This site on a bacterial ATPase sets acidic side chains and lysines close together, among small hydrophobic patches and exposed backbone. An antibody has to pair with both kinds of charge while compensating the polar groups it strips of water.

The target sequence: MNKALYIALSFLISTSVFGQKKADVTFSVRGNCGMCEEKIEAAYDVKGIVSADYDLEHEEMHVVYKTKYFNCIMCVQRLAANVGYDTQDVKANDDVYNELADCCKYRTSEQKKSCSGNH

The starting antibody Fv: VH: EVQLVESGGGLVKPGGSLRLSCAASGFDFNDFAMHWVRQTPEKRLEWVATIGAGGDKKYFPDSVKGRFTISRDNAKNSLYLQMNSLRAEDTAVYYCARIYEDPYDIAITALAVWGQGTTVTVSS VL: DIVMTQTPLSLSVTPGQPASISCKSSQRLLYFDGLSRLNWYLQKPGQSPQLLIYYASTRFSGVPDRFSGSGSGTDFTLKISRVEAEDVGVYYCMQSFQFPRTFGGGTKVEIK

Structure prediction before any mutation:
Amino acid sequence: MNKALYIALSFLISTSVFGQKKADVTFSVRGNCGMCEEKIEAAYDVKGIVSADYDLEHEEMHVVYKTKYFNCIMCVQRLAANVGYDTQDVKANDDVYNELADCCKYRTSEQKKSCSGNH
Amino acid sequence: EVQLVESGGGLVKPGGSLRLSCAASGFDFNDFAMHWVRQTPEKRLEWVATIGAGGDKKYFPDSVKGRFTISRDNAKNSLYLQMNSLRAEDTAVYYCARIYEDPYDIAITALAVWGQGTTVTVSS
Amino acid sequence: DIVMTQTPLSLSVTPGQPASISCKSSQRLLYFDGLSRLNWYLQKPGQSPQLLIYYASTRFSGVPDRFSGSGSGTDFTLKISRVEAEDVGVYYCMQSFQFPRTFGGGTKVEIK
């Protein structure tokens, strides 16, 4: 009777949501300079990244990605760590971090900076 | 087969506008950022625009920033470059390009697929 | 911006002899994965650029093994062990490390 109609309608409502193969995530990524933003976002220029937006002021990365290419959020975070930037769940390798320009050495300085040199 | 085909080049006067198109086929267009690269008459290669796969993030060098706009239509597998306030130094062959697709390495950023190019000449 | 400096501007090579092209970047191109985002292209006469080498030393599919790339840090080299007639054209290095993406000025290779 009325309960059977309710169950049938709830099945119909839920079927259209399943088919998306995208995830929408936000995670922190350390950074303190405009060169950091350009380098971090460039690391996301790879297959399966729909959108990648780094907010330098808040040290937040917003990524939309296709789940058939990335099967975990840490996998997505590793793209930033690959270029020397600590994320909320993934630490950059110390050697890669130490190759960052001195003005971008975020582990030892919290101030947002404008890099004046090419190093 | 994977193909990129540019069109819309031509002769235009300084200060004019031109819209380039790139038709993509043979791959999942909406999986990839797309790029425009130009080659000057002096044979220098210059990157001029990138658009993210979703169409939201756009990148330009200072030489064209504010004058060029990049867009895409994922339903039509098409990439566009709108060029305004054209200058003589914008004279070049314009290529659209895509990164290398490797099933085992998704971190490759090399541009492996290039179109044949479309020629833009900015002259009085 | 990362400046990419190529030398020489041109080479004239006897068939079967080696060739070597230098590319220097104004900063390091290394990612955490240990691979430099340095790419080599060949543009044959009348053609679009074609990828030869990525990750500084990895040959693209179908590229003959006479082409080899090497280098780390900021100094990179493309070598052709035995130059053939089909190798004629302009060679470019390109960094895909950050925006803006930048190219070297090119090296023209000719057969004499």

Residues are numbered sequentially along each chain. Every structure and binding outcome here was computed, and none was measured.

In the starting model, the heavy-chain loops gathered around target Lys47, Lys66 and Glu41 and made backbone hydrogen bonds to target Gly48 and Val50. The light-chain loops met target Asp45 and the patch around Asn82.

## Round 1: Light-chain position 32

Swapping light-chain phenylalanine 32 to glycine sent computed binding up sharply, and this variant became the running best. The phenylalanine, in CDR-L1, had rested against target Asn82, Asn93 and Val96. Glycine gave up that packing but kept the backbone hydrogen bond to Asn82. The ring may have cost more in crowding or loop strain than its contacts repaid.

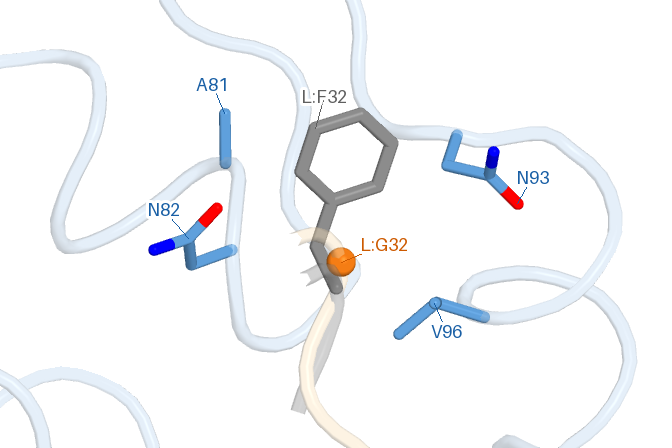
Light-chain phenylalanine 32 to glycine, with the old side chain in gray, the new residue in orange and target Asn82, Asn93 and Val96 in blue. In every panel, a dashed line is a polar contact in that particular model; the text follows the consensus of the predictions, so the two can differ.

## Round 2: Heavy-chain position 57

With heavy-chain lysine 57 changed to arginine, the antibody was predicted to bind much more weakly than the running best. Both versions of this CDR-H2 residue formed salt bridges with target Glu41 and Asp53, although packing shifted from Asp53 to Ala52. Heavy-chain Tyr59 lost its hydrogen bond to target Glu41, and light-chain Phe97 left target Lys39. The broader guanidinium group probably disturbed the surrounding fit.

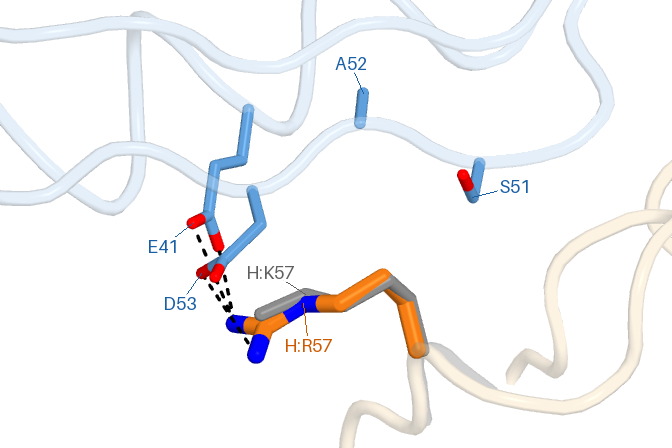
Heavy-chain lysine 57 to arginine, beside target Glu41, Ala52 and Asp53.

## Round 3: Light-chain position 33

Changing light-chain aspartate 33 to isoleucine lowered computed binding. In CDR-L1, the aspartate had only grazed target Asn82, and isoleucine merely brushed target Asn93. Contacts appeared elsewhere, including a hydrogen bond from light-chain Tyr31 to target Asn82, so the contacts did not explain the decline.

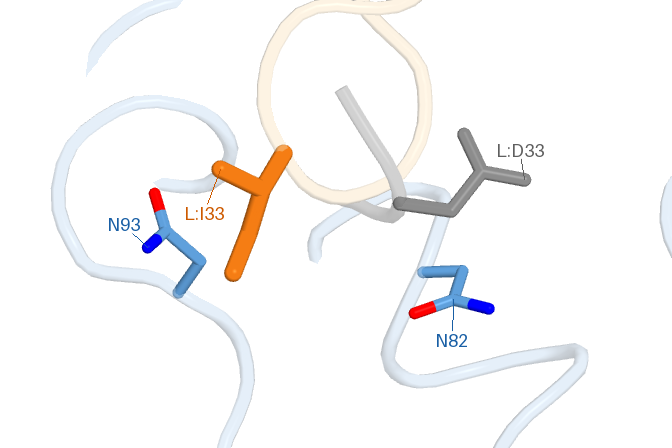
Light-chain aspartate 33 to isoleucine, near target Asn82 and Asn93.

## Round 4: Heavy-chain position 54

The swap of heavy-chain glycine 54 to leucine brought computed binding down steeply. Leucine preserved the CDR-H2 backbone hydrogen bond to target Val50 and added packing against Val50 and Ser51. However, heavy-chain Asp28 lost its salt bridge to target Lys68, and heavy-chain Asn30 its hydrogen bond to target Lys66. Making room for a side chain against this strand may have displaced the neighbouring loop.

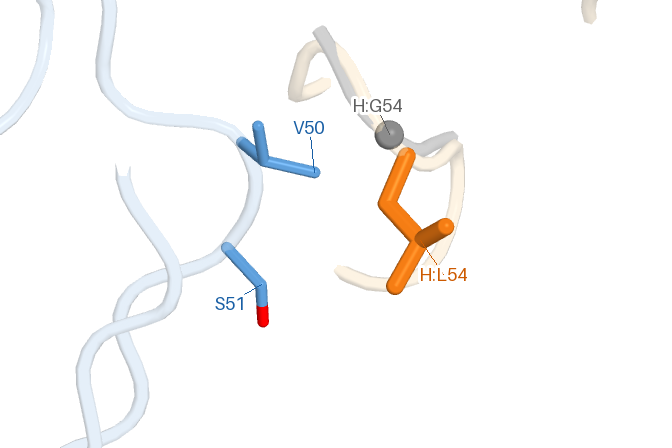
Heavy-chain glycine 54 to leucine, with target Val50 and Ser51.

## Round 5: Heavy-chain positions 32 and 59

Two heavy-chain swaps, phenylalanine 32 to threonine and tyrosine 59 to asparagine, together gave far weaker predicted binding. In CDR-H1, the phenylalanine had leaned on target Lys47, while the CDR-H2 tyrosine had packed against and hydrogen-bonded to target Glu41. The shorter replacements scarcely reached those partners, and new backbone hydrogen bonds elsewhere apparently did not compensate. Neither swap could be blamed alone.

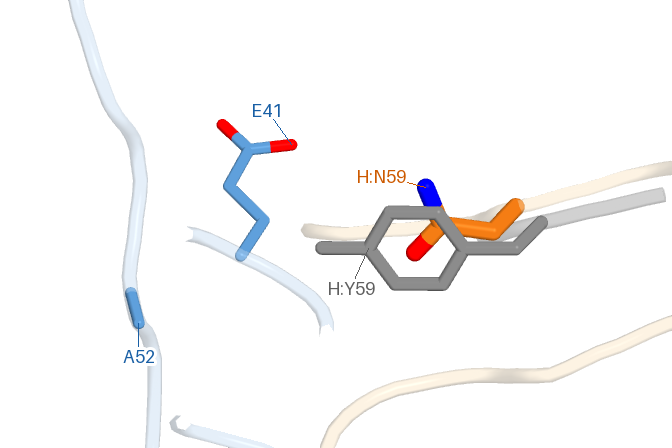
Heavy-chain tyrosine 59 to asparagine, near target Glu41 and Ala52.

## Round 6: Heavy-chain position 101

With heavy-chain glutamate 101 changed to aspartate, the design was predicted to bind more tightly and became the running best. Both acids, in CDR-H3, lay against target Lys47 and formed a salt bridge with it, while heavy-chain Lys57 lost its packing against target Asp53. The contacts offered no clear explanation, though a shorter acid might sacrifice less freedom in holding the same charge pair.

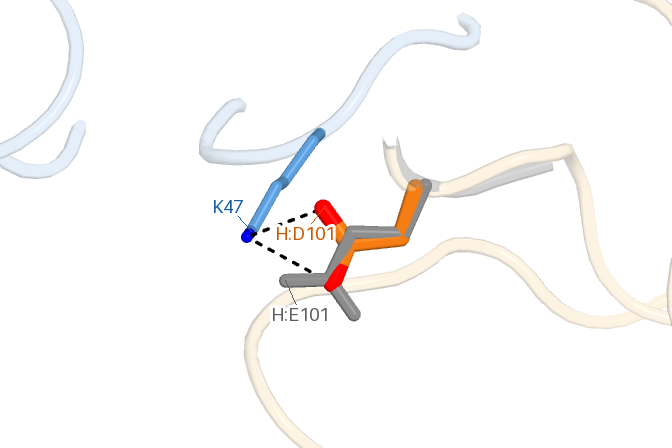
Heavy-chain glutamate 101 to aspartate, beside target Lys47.

## Round 7: Position 32 in both chains

Pairing heavy-chain phenylalanine 32 to tyrosine with light-chain glycine 32 to phenylalanine drove computed binding far down. The tyrosine kept its packing against target Lys47 and added a hydrogen bond. The restored light-chain ring again covered target Asn82, Asn93 and Val96, while heavy-chain Asp56 lost its hydrogen bond to target Ser51. Round 1 made that ring the likelier cause, but the tyrosine was not tested separately.

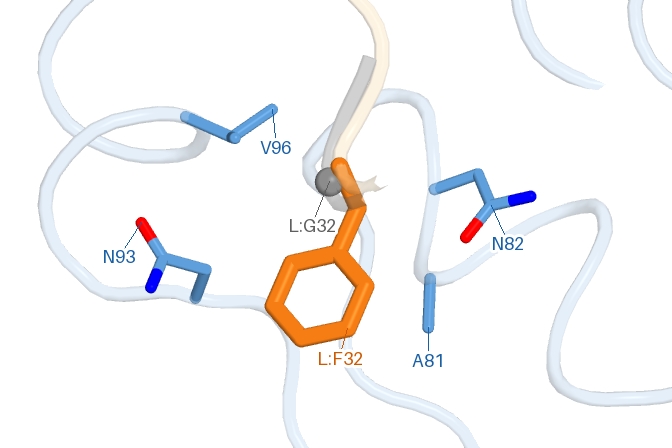
Light-chain glycine 32 to phenylalanine, with target Asn82, Asn93 and Val96.

## Round 8: Heavy-chain position 106

Swapping heavy-chain isoleucine 106 to leucine left computed binding about level, and the running best stood. This CDR-H3 side chain moved from target Phe70 to target Lys47 and Tyr69, plausibly trading one modest packing contact for another of similar worth.

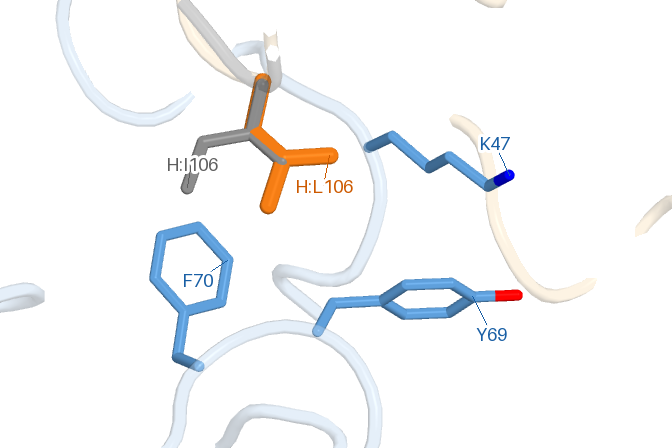
Heavy-chain isoleucine 106 to leucine, among target Lys47, Tyr69 and Phe70.

## Round 9: Heavy-chain position 53

Changing heavy-chain alanine 53 to glycine made little difference to predicted binding and was not kept. Both residues only skimmed target Ile49 and Val50, suggesting that this CDR-H2 methyl group contributed little.

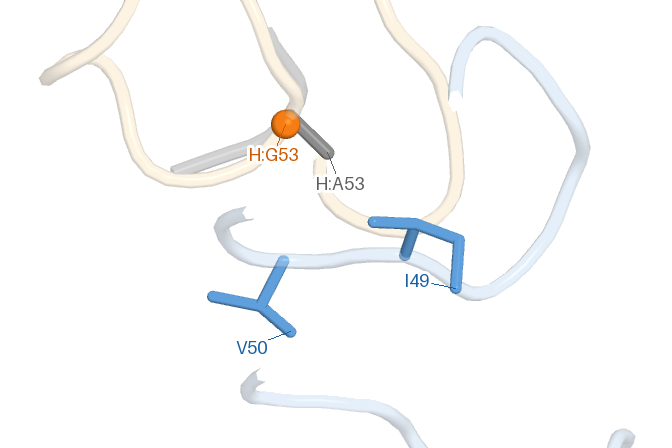
Heavy-chain alanine 53 to glycine, near target Ile49 and Val50.

## Round 10: Heavy-chain position 32

When heavy-chain phenylalanine 32 was swapped to glutamate, computed binding went down. Glutamate stayed against target Lys47 and gained a salt bridge to it. But heavy-chain Arg98 now sat close to that like-charged lysine, and heavy-chain Asn30 lost its hydrogen bond to target Lys66. With heavy-chain Asp101 already pairing with target Lys47, another acid may not have repaid the cost of shedding its water.

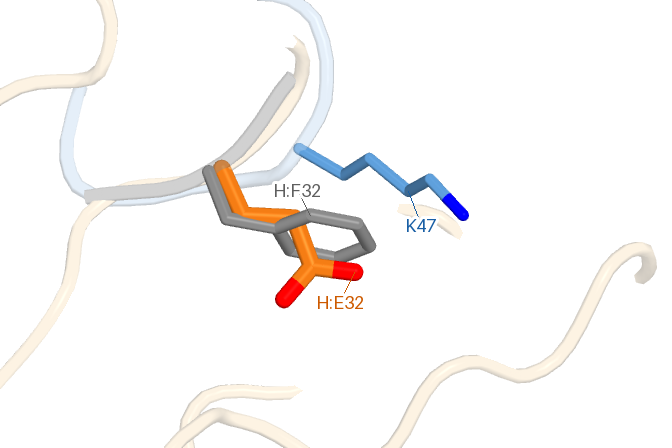
Heavy-chain phenylalanine 32 to glutamate, beside target Lys47.

## Round 11: Light-chain position 101

The variant with light-chain arginine 101 changed to leucine was predicted to bind more weakly. The CDR-L3 arginine had formed a salt bridge with target Asp45, whereas leucine found no lasting contact. Heavy-chain Tyr59 redirected its hydrogen bond from target Glu41 to Asp45, but a neutral hydroxyl was probably a poor substitute for a countercharge.

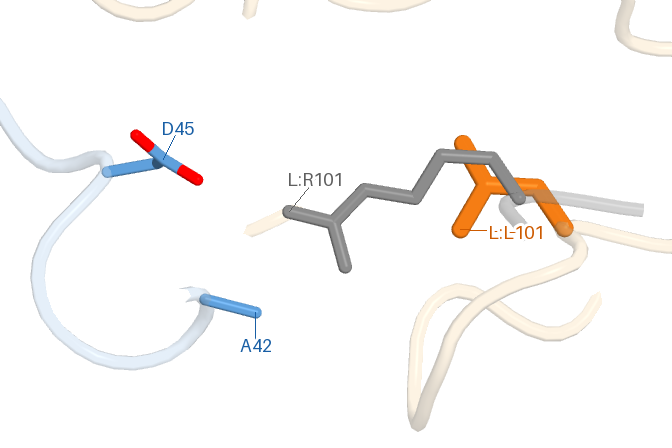
Light-chain arginine 101 to leucine, with target Ala42 and Asp45.

## Round 12: Light-chain position 99

After the swap of light-chain phenylalanine 99 to leucine, computed binding hardly moved, so phenylalanine stayed. Leucine retained the CDR-L3 packing against target Glu38 and Ala42 but lost that against Asp45. This helical surface seemed to accept aliphatic and aromatic side chains about equally.

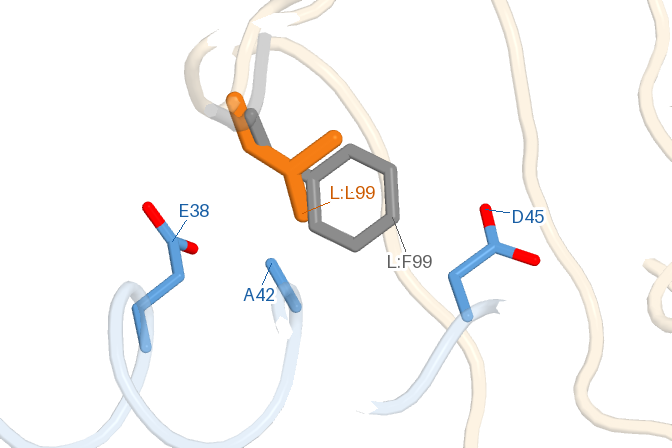
Light-chain phenylalanine 99 to leucine, beside target Glu38, Ala42 and Asp45.

## Round 13: Heavy-chain positions 30 and 52

Heavy-chain asparagine 30 to aspartate and heavy-chain glycine 52 to phenylalanine together raised computed binding, and both entered the running best. In CDR-H1, asparagine had hydrogen-bonded to target Lys66, whereas aspartate made a salt bridge and a backbone hydrogen bond with it. In CDR-H2, glycine had hardly reached target Val50, while the ring nestled against target Tyr44, Asp45, Ile49 and Ser51. The charge pair, the filled space or both could have supplied the gain.

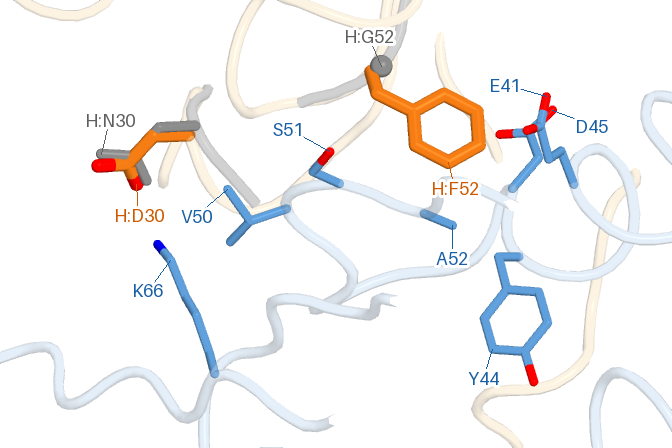
Heavy-chain glycine 52 to phenylalanine and asparagine 30 to aspartate, with target Tyr44, Asp45, Ser51 and Lys66.

## Round 14: Heavy-chain position 106

Swapping heavy-chain isoleucine 106 to proline left predicted binding essentially unchanged, and isoleucine was retained. Proline gave up the contact with target Phe70 and only brushed target Val46 and Lys47. As with leucine, this suggested that packing against Phe70 was dispensable.

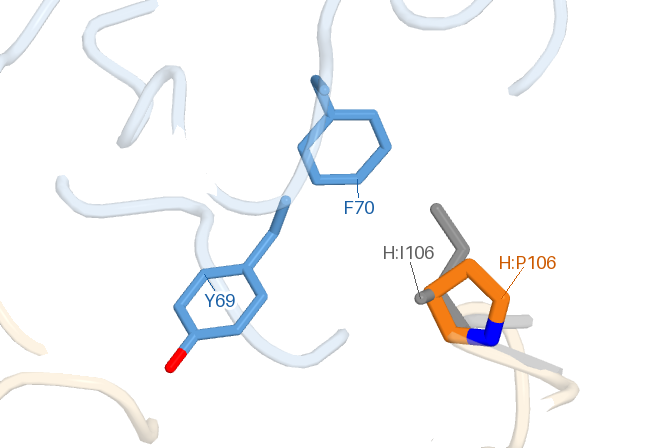
Heavy-chain isoleucine 106 to proline, near target Tyr69 and Phe70.

## The overall best design

The best variant came from round 13 and was predicted to bind far more tightly than the start. It carried light-chain Gly32 and heavy-chain Asp30, Phe52 and Asp101.

Its sequence: VH: EVQLVESGGGLVKPGGSLRLSCAASGFDFDDFAMHWVRQTPEKRLEWVATIFAGGDKKYFPDSVKGRFTISRDNAKNSLYLQMNSLRAEDTAVYYCARIYDDPYDIAITALAVWGQGTTVTVSS VL: DIVMTQTPLSLSVTPGQPASISCKSSQRLLYGDGLSRLNWYLQKPGQSPQLLIYYASTRFSGVPDRFSGSGSGTDFTLKISRVEAEDVGVYYCMQSFQFPRTFGGGTKVEIK

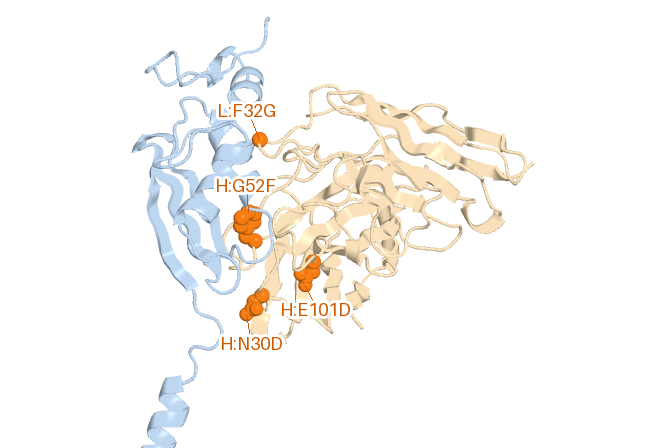
The whole final complex, with the target in pale blue, the antibody in pale orange and side chains differing from the start as orange spheres.

The predictions favored matched charges: aspartates at heavy-chain 30 and 31 for target Lys66, heavy-chain Asp101 for target Lys47, heavy-chain Lys57 for target Glu41 and Asp53, and light-chain Arg101 for target Asp45. Around these, the favored design placed aromatic rings at heavy-chain 32, 52 and 59. Support was less direct for heavy-chain 30, 52 and 59, which changed only in pairs, and for 31, which never changed.

Glycine was preferred at light-chain 32 and heavy-chain 54, where the backbone itself bonded to the target. Heavy-chain 53 and 106 and light-chain 99 tolerated the swaps tried. The predictions argued against bulk at those two glycines, arginine at heavy-chain 57, an acid at heavy-chain 32, and hydrophobic replacements for the charges at light-chain 33 and 101.